The binder covers a stretch of β-strands and adjoining loops on the antitoxin YwqK from Wohlfahrtiimonas, a surface that mixes aromatic, methionine and charged side chains. The sequence used here may be a single domain of the protein.

Target: MTIHKIALCAVLCSPLFSPLLADEVQTNHYPNGQIKNEAHFVDGISHGMTKHWYKNGQTSMEVMYDHGQVVSTVSYYPEGQMRMRETLDDVTGILTTEAWYTTGEVSHRFQAKKGRKEGTLVKYAPTGLKVAEVSYRDGVNDGWCRIWGERDVLETELYYEKGRLDRQRSTKGDVCRVDIWRFGFR

Starting design, a 70-residue minibinder: MSNSLFFKVKDEEEVKELKKEFKETFKDDYSEEELDKKFDEAVEKFKEIKGPDGKIGISKSAFFFVAEDL

Every structure here is computed, and every gain, loss or unchanged result is an estimate rather than a measurement. Each round edits the template, the best design so far. Edited positions belong to the binder, and the residues they contact belong to the target.

Round 1 makes K60R and F65L in the binder's third helix. K60 grazes target W181, while F65 packs against R83, M84 and W181. Predicted binding is essentially unchanged, so the template stays. R60 hydrogen-bonds to the G184 backbone, and L65 keeps R83 and M84 while exchanging W181 for R182 and F183. A nonpolar side chain without a ring may suffice here.

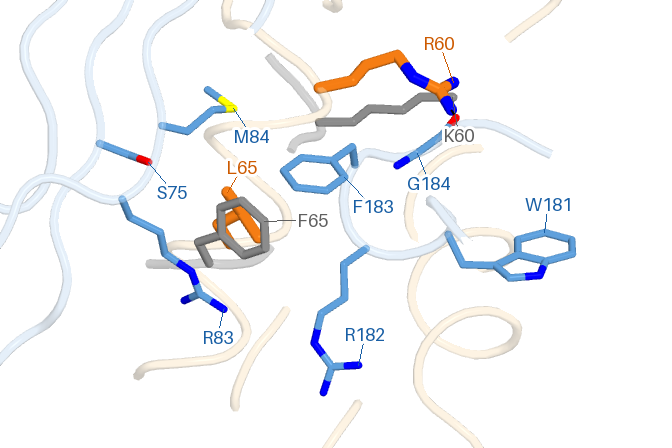
F65L and K60R near target R83, M84, W181 and G184, with old side chains gray, new ones orange and target residues blue. Here and below, any dashes link polar atoms that lie close in one sampled model; a bond that most other predictions lack is treated as absent in the text.

Round 2 combines M1V, E48K and V66Y. M1 brushes target R116, E48 forms a salt bridge with K36, and V66 rests on S60 and M61. The set is predicted to impair binding severely and is dropped. The binder shifts: V1 has no steady contact, K48 only skims Q26, and Y66 reaches N37, H52 and M61. Charge reversal beside K36 and extra bulk at 66 are both plausible causes.

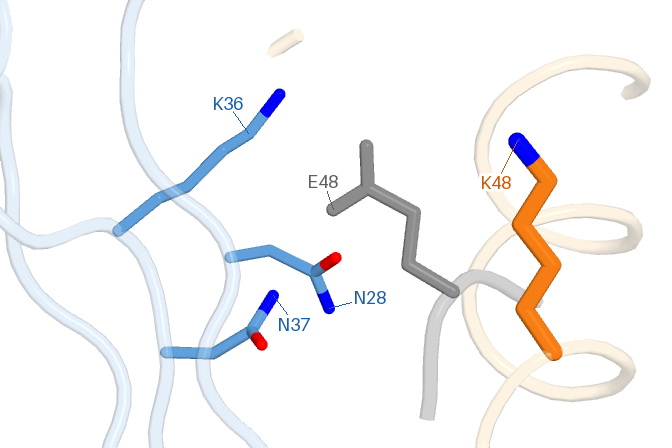
E48K beside target N28, K36 and N37.

Round 3 tries E41K and K50R. E41, in the second helix, pairs with target K55, and loop residue K50 hydrogen-bonds through its backbone to Q26. Binding is predicted to be impaired, and neither edit is kept. R50 retains its bond and adds packing on Q26, but K41 finds no steady partner, making the lost salt bridge the likelier cost.

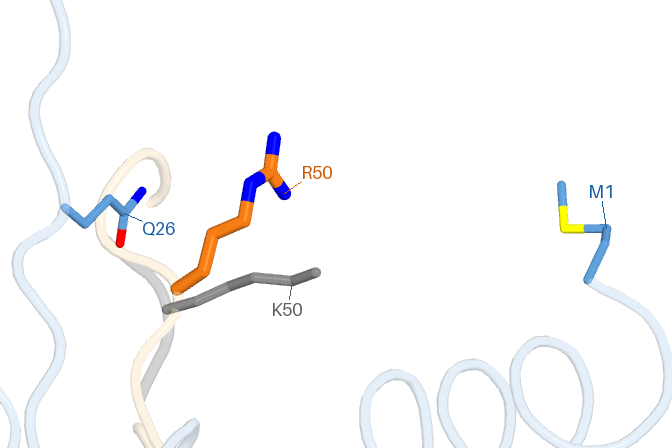
K50R near target M1 and Q26.

Round 4 brings I49F and F65E. Loop residue I49 lies on target N37 and A39, and F65 on R83, M84 and W181. The prediction is a large impairment, so the template holds. F49 spreads across a wider patch, including Q26, T50 and H52, while E65 hydrogen-bonds to S75 and leaves W181. The new contacts may not repay crowding at 49 or partial burial of a charge against M84.

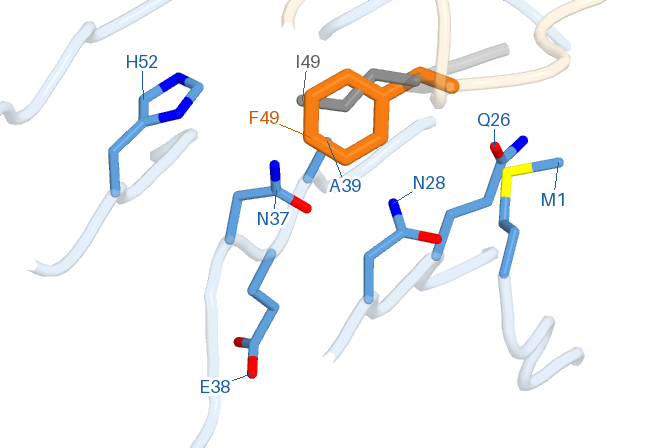
I49F among target Q26, N37, A39 and H52.

Round 5 makes P52E, F63R and D69F. Loop residue P52 sits on target F41 and G44. In the third helix, F63 hardly reaches M61, and D69 touches Y54 and P78 and pairs with R83. Together the edits are predicted to impair binding greatly and are discarded. The variant cannot be placed reliably, so there are no new contacts to read. Losing the rigid proline, the salt bridge or a ring that supports the binder's own fold could each matter.

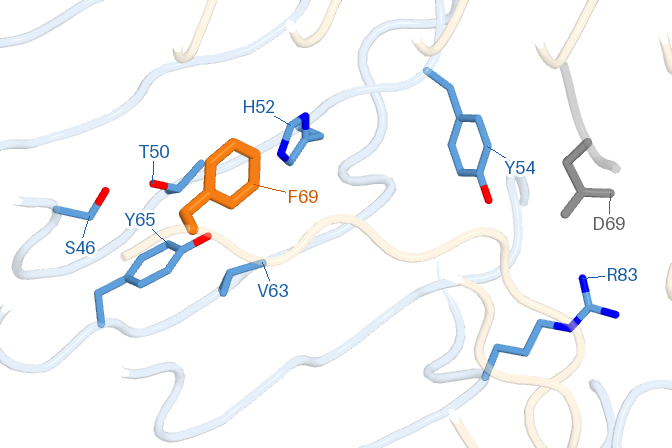
D69F near target Y54 and R83, with the variant laid onto the template's pose.

Round 6 pairs G51A with S61E. Loop residue G51 lightly touches target F41 and G44, and S61, in the third helix, hydrogen-bonds to W181. The pair is predicted to improve binding and becomes the template. A51 packs on F41, while E61 lies against M84 and W181 and hydrogen-bonds to H108. Better filling of both sites may outweigh the like charge of nearby target E86.

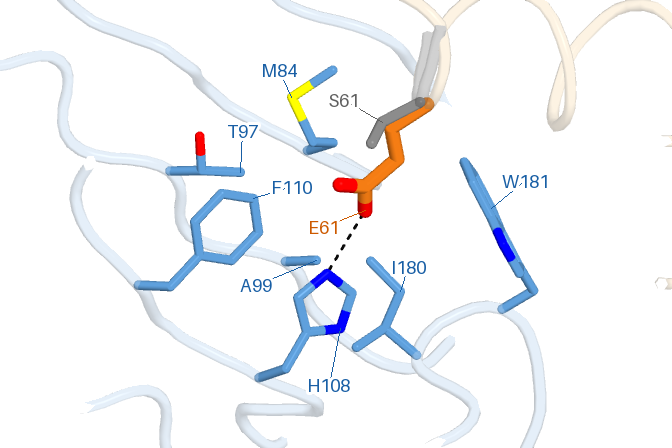
S61E among target M84, H108, F110 and W181.

Round 7 makes S31T and E61S. Loop residue S31 has no steady target contact, whereas E61 engages M84, W181 and H108. These edits are predicted to impair binding and are not kept. T31 remains out of contact, and S61 only grazes M84 and E86. Since A51 is still present, this suggests that the longer side chain at 61 contributed to the previous gain.

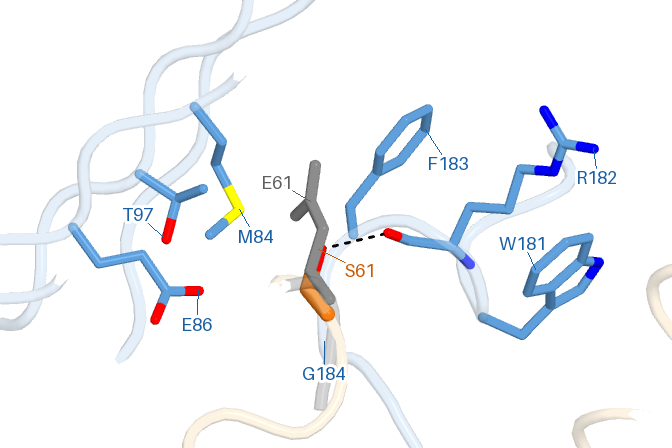
E61S near target M84, E86 and W181.

Round 8 introduces K45Y and G57Q. K45, in the second helix, packs on target K36 and hydrogen-bonds with N37 and the W53 backbone. G57, in the second strand, bonds through its backbone to Y65. Binding is predicted to improve, and both edits are carried forward. Y45 packs on K36 and H52 and hydrogen-bonds to S60 and the W53 backbone, while Q57 keeps the bond to Y65. Tyrosine offers a flat packing face and removes a positive charge beside K36, though glutamine may also help by steadying the strand.

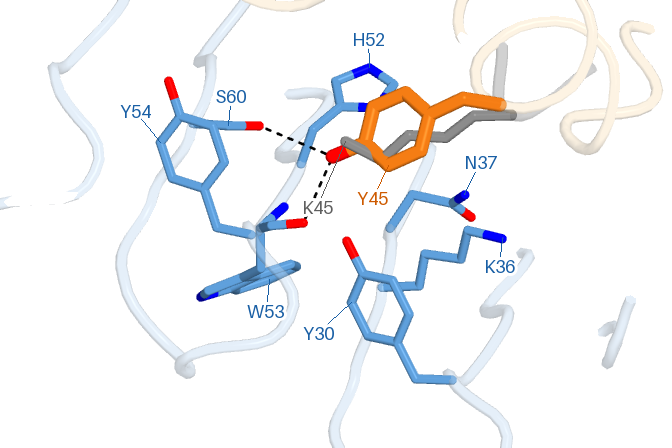
K45Y among target K36, H52, W53 and S60.

Round 9 tests E48R and F63I. E48 is paired with target K36, and F63 makes only glancing contact with M61. A steep impairment of binding is predicted, with no dependable pose, and the template stays. As in round 2, a positive residue replaces the partner of K36. However, F63 was also replaced when the pose was lost in round 5, so either edit could be responsible.

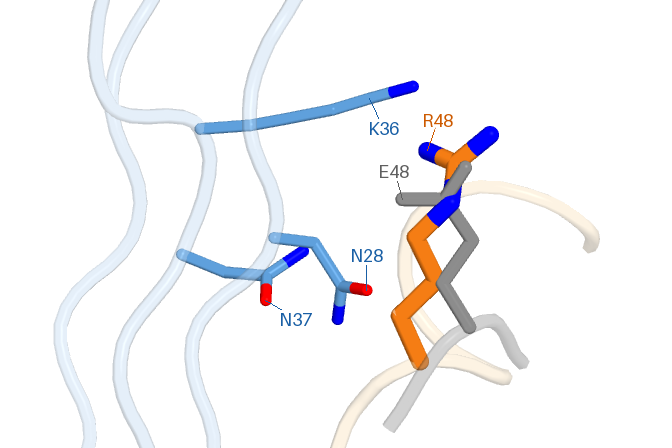
E48R near target N28, K36 and N37, with the variant superimposed on the template's pose.

Round 10 makes E41K, D53K and F64Y. In this template E41 no longer has a steady target contact. Loop residue D53 shares a backbone hydrogen bond with target G44, and F64 packs on W181. The trio is predicted to improve binding and becomes the new template. K53 keeps the backbone bond and adds packing on G44, Y64 stays on W181, and K41 makes no steady contact. Lysine may suit the loop bearing target D43 better than aspartate does. Unlike in round 3, E41K has no salt bridge to break.

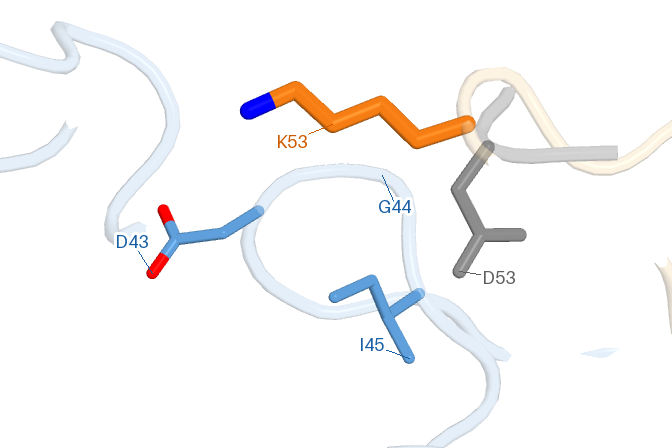
D53K beside target D43, G44 and I45.

Round 11 combines F46S, P52V and Q57E. F46 packs on target H52 and M61, and P52 on F41 and G44. Q57 bonds to Y65 and now also packs on V70 and bonds to its backbone. Predicted binding is badly impaired, no trustworthy pose emerges, and the edits are dropped. Stripping the ring from 46 is a plausible cause, but the other changes cannot be excluded.

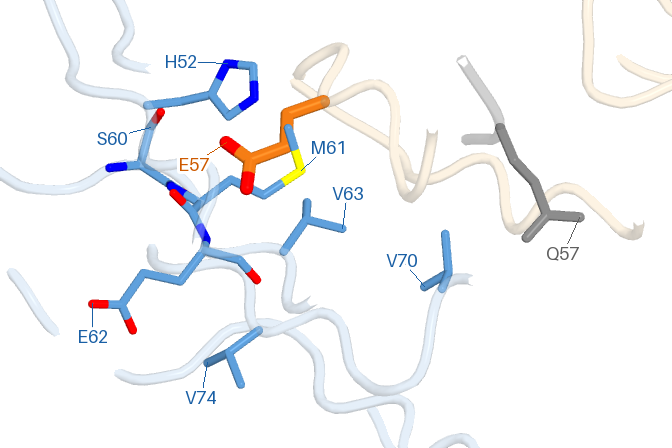
Q57E near target M61, E62 and V70, with the variant overlaid on the template's pose.

Round 12 makes F26G and K27M in the first helix. F26 lies against target W181, and K27 has no steady contact. The pair is predicted to impair binding sharply and is set aside, with no reliable placement. Glycine removes an aromatic partner of W181 and tends to destabilize helices, so it is the likelier cause.

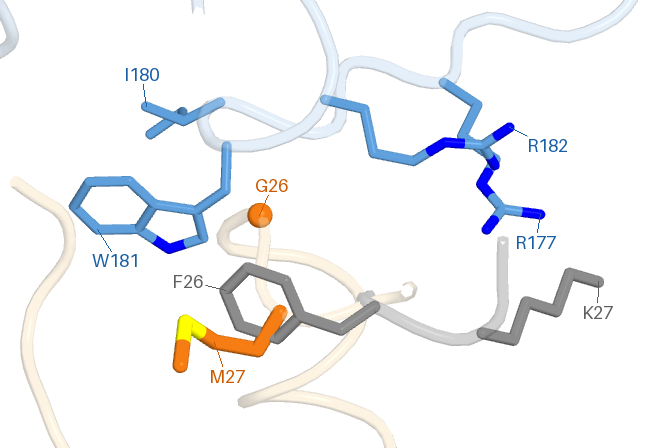
F26G and K27M near target R177, W181 and R182, with the variant laid onto the template's pose.

Round 13 tries F6Y, E61F and A62F. F6, in the first strand, packs on target V70 and L95. E61 engages M84, W181 and H108, and A62 skims M61, T73 and M84. Again the prediction is a major impairment without a credible pose, and nothing is kept. Adjacent rings may overfill the space beneath the third helix, and the added hydroxyl at 6 may suit its nonpolar neighbours poorly.

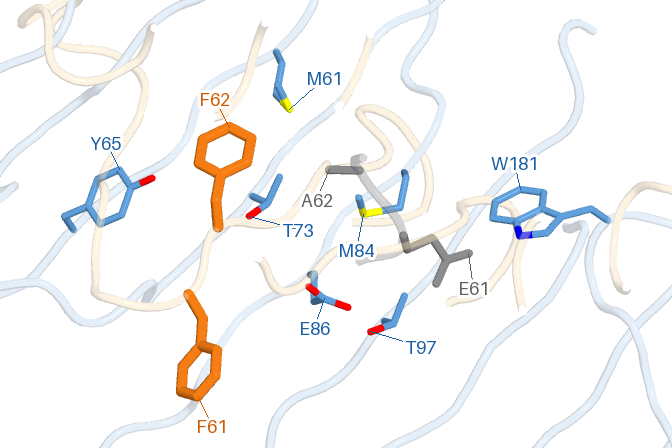
E61F and A62F among target M61, T73, M84 and W181, with the variant superimposed on the template's pose.

Round 14 brings L5D, K50R and F65Y. Loop residue L5 packs on target L95, F110 and A112, K50 bonds to Q26, and F65 covers R83, M84 and W181. Binding is predicted to stay about level, leaving the template in place. D5 retains L95 and hydrogen-bonds to the G115 backbone, R50 keeps its backbone bond, and Y65 retains R83 and M84. Gains may offset losses, including the contacts of binder E61 with target M84 and H108.

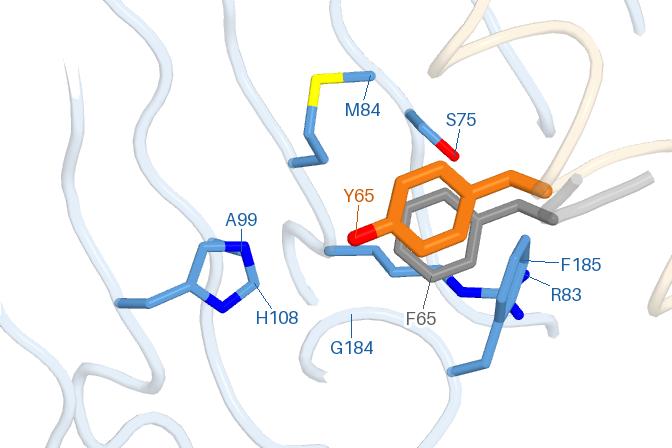
F65Y near target S75, R83, M84 and H108.

Round 15 makes I49L and K53D. I49 touches target N37, and K53 both packs on G44 and shares a backbone bond with it. The edits are predicted to impair binding and are not adopted. L49 still touches N37, but D53 keeps only the backbone bond, and binder F46 loses target H52. This fits a preference for lysine at 53, although leucine's different shape may contribute.

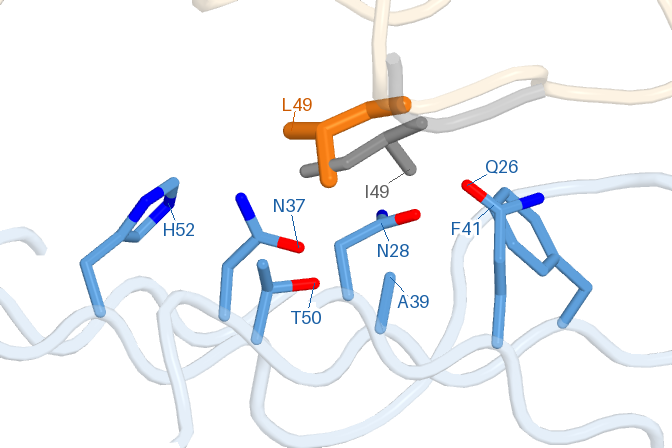
I49L among target Q26, N37, A39 and H52.

Round 16 combines N3H, E61L and D69Y. Loop residue N3 rests on target R116, E61 engages M84, W181 and H108, and D69 pairs with R83. No appreciable change in binding is predicted, so the template stands. H3 moves to G139 and V140, L61 packs on M84 and W181, and Y69 lies on Y77, P78 and R83. Leucine's showing suggests that reach matters more than charge at 61, and packing may substitute for the salt bridge at 69.

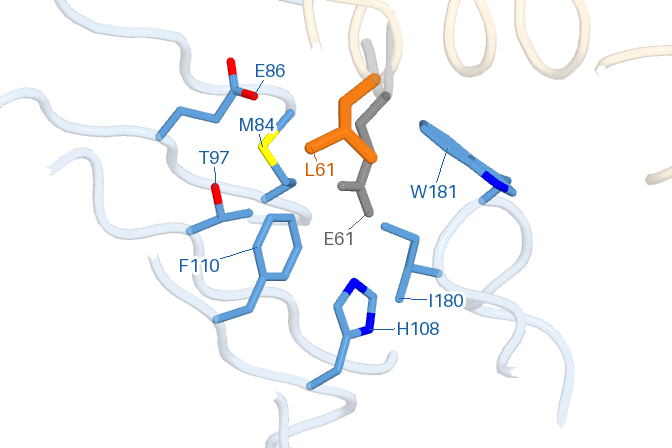
E61L among target M84, E86, H108 and W181.

The best design is the template from round 10, carrying E41K, K45Y, G51A, D53K, G57Q, S61E and F64Y. It is predicted to bind far better than the start, with a confidently modelled interface.

Final design: MSNSLFFKVKDEEEVKELKKEFKETFKDDYSEEELDKKFDKAVEYFKEIKAPKGKIQISKEAFYFVAEDL

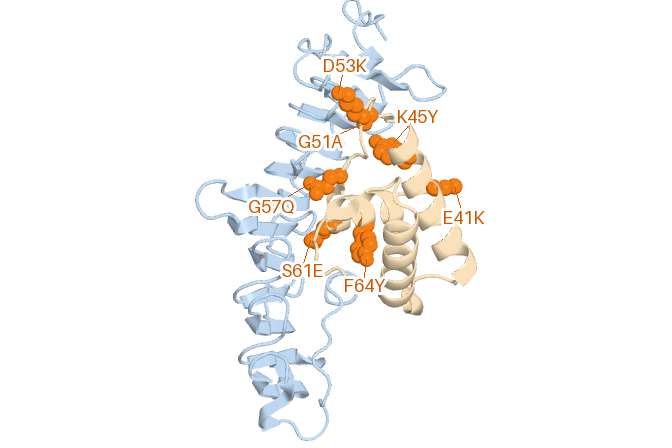
The whole final complex, with the target pale blue, the binder pale orange and side chains that differ from the start as orange spheres.

Because edits always came in groups, the preferences at single positions remain inferences. Around target M84 and W181, the predictions favor aromatic residues at binder positions 26 and 64 and a medium-length side chain, glutamate or leucine, at 61. Position 65 appears to accept phenylalanine, leucine or tyrosine. Near target K36, H52 and M61, they favor binder Y45, F46 and a negative charge at 48. Against target F41 and G44 they favor binder A51, P52 and K53, while binder F6 and Q57 cover target V70. Acidic binder residues at 24, 28, 29, 68 and 69 complement the target's arginines, though tyrosine seems tolerated at 69.

The predictions argue against a positive charge at binder position 48, glycine at 26, and serine at 46 or 61. Replacing binder P52 or F63, placing glutamate at 65, or adding rings at 49, 61, 62 or 66 also accompanies large predicted losses.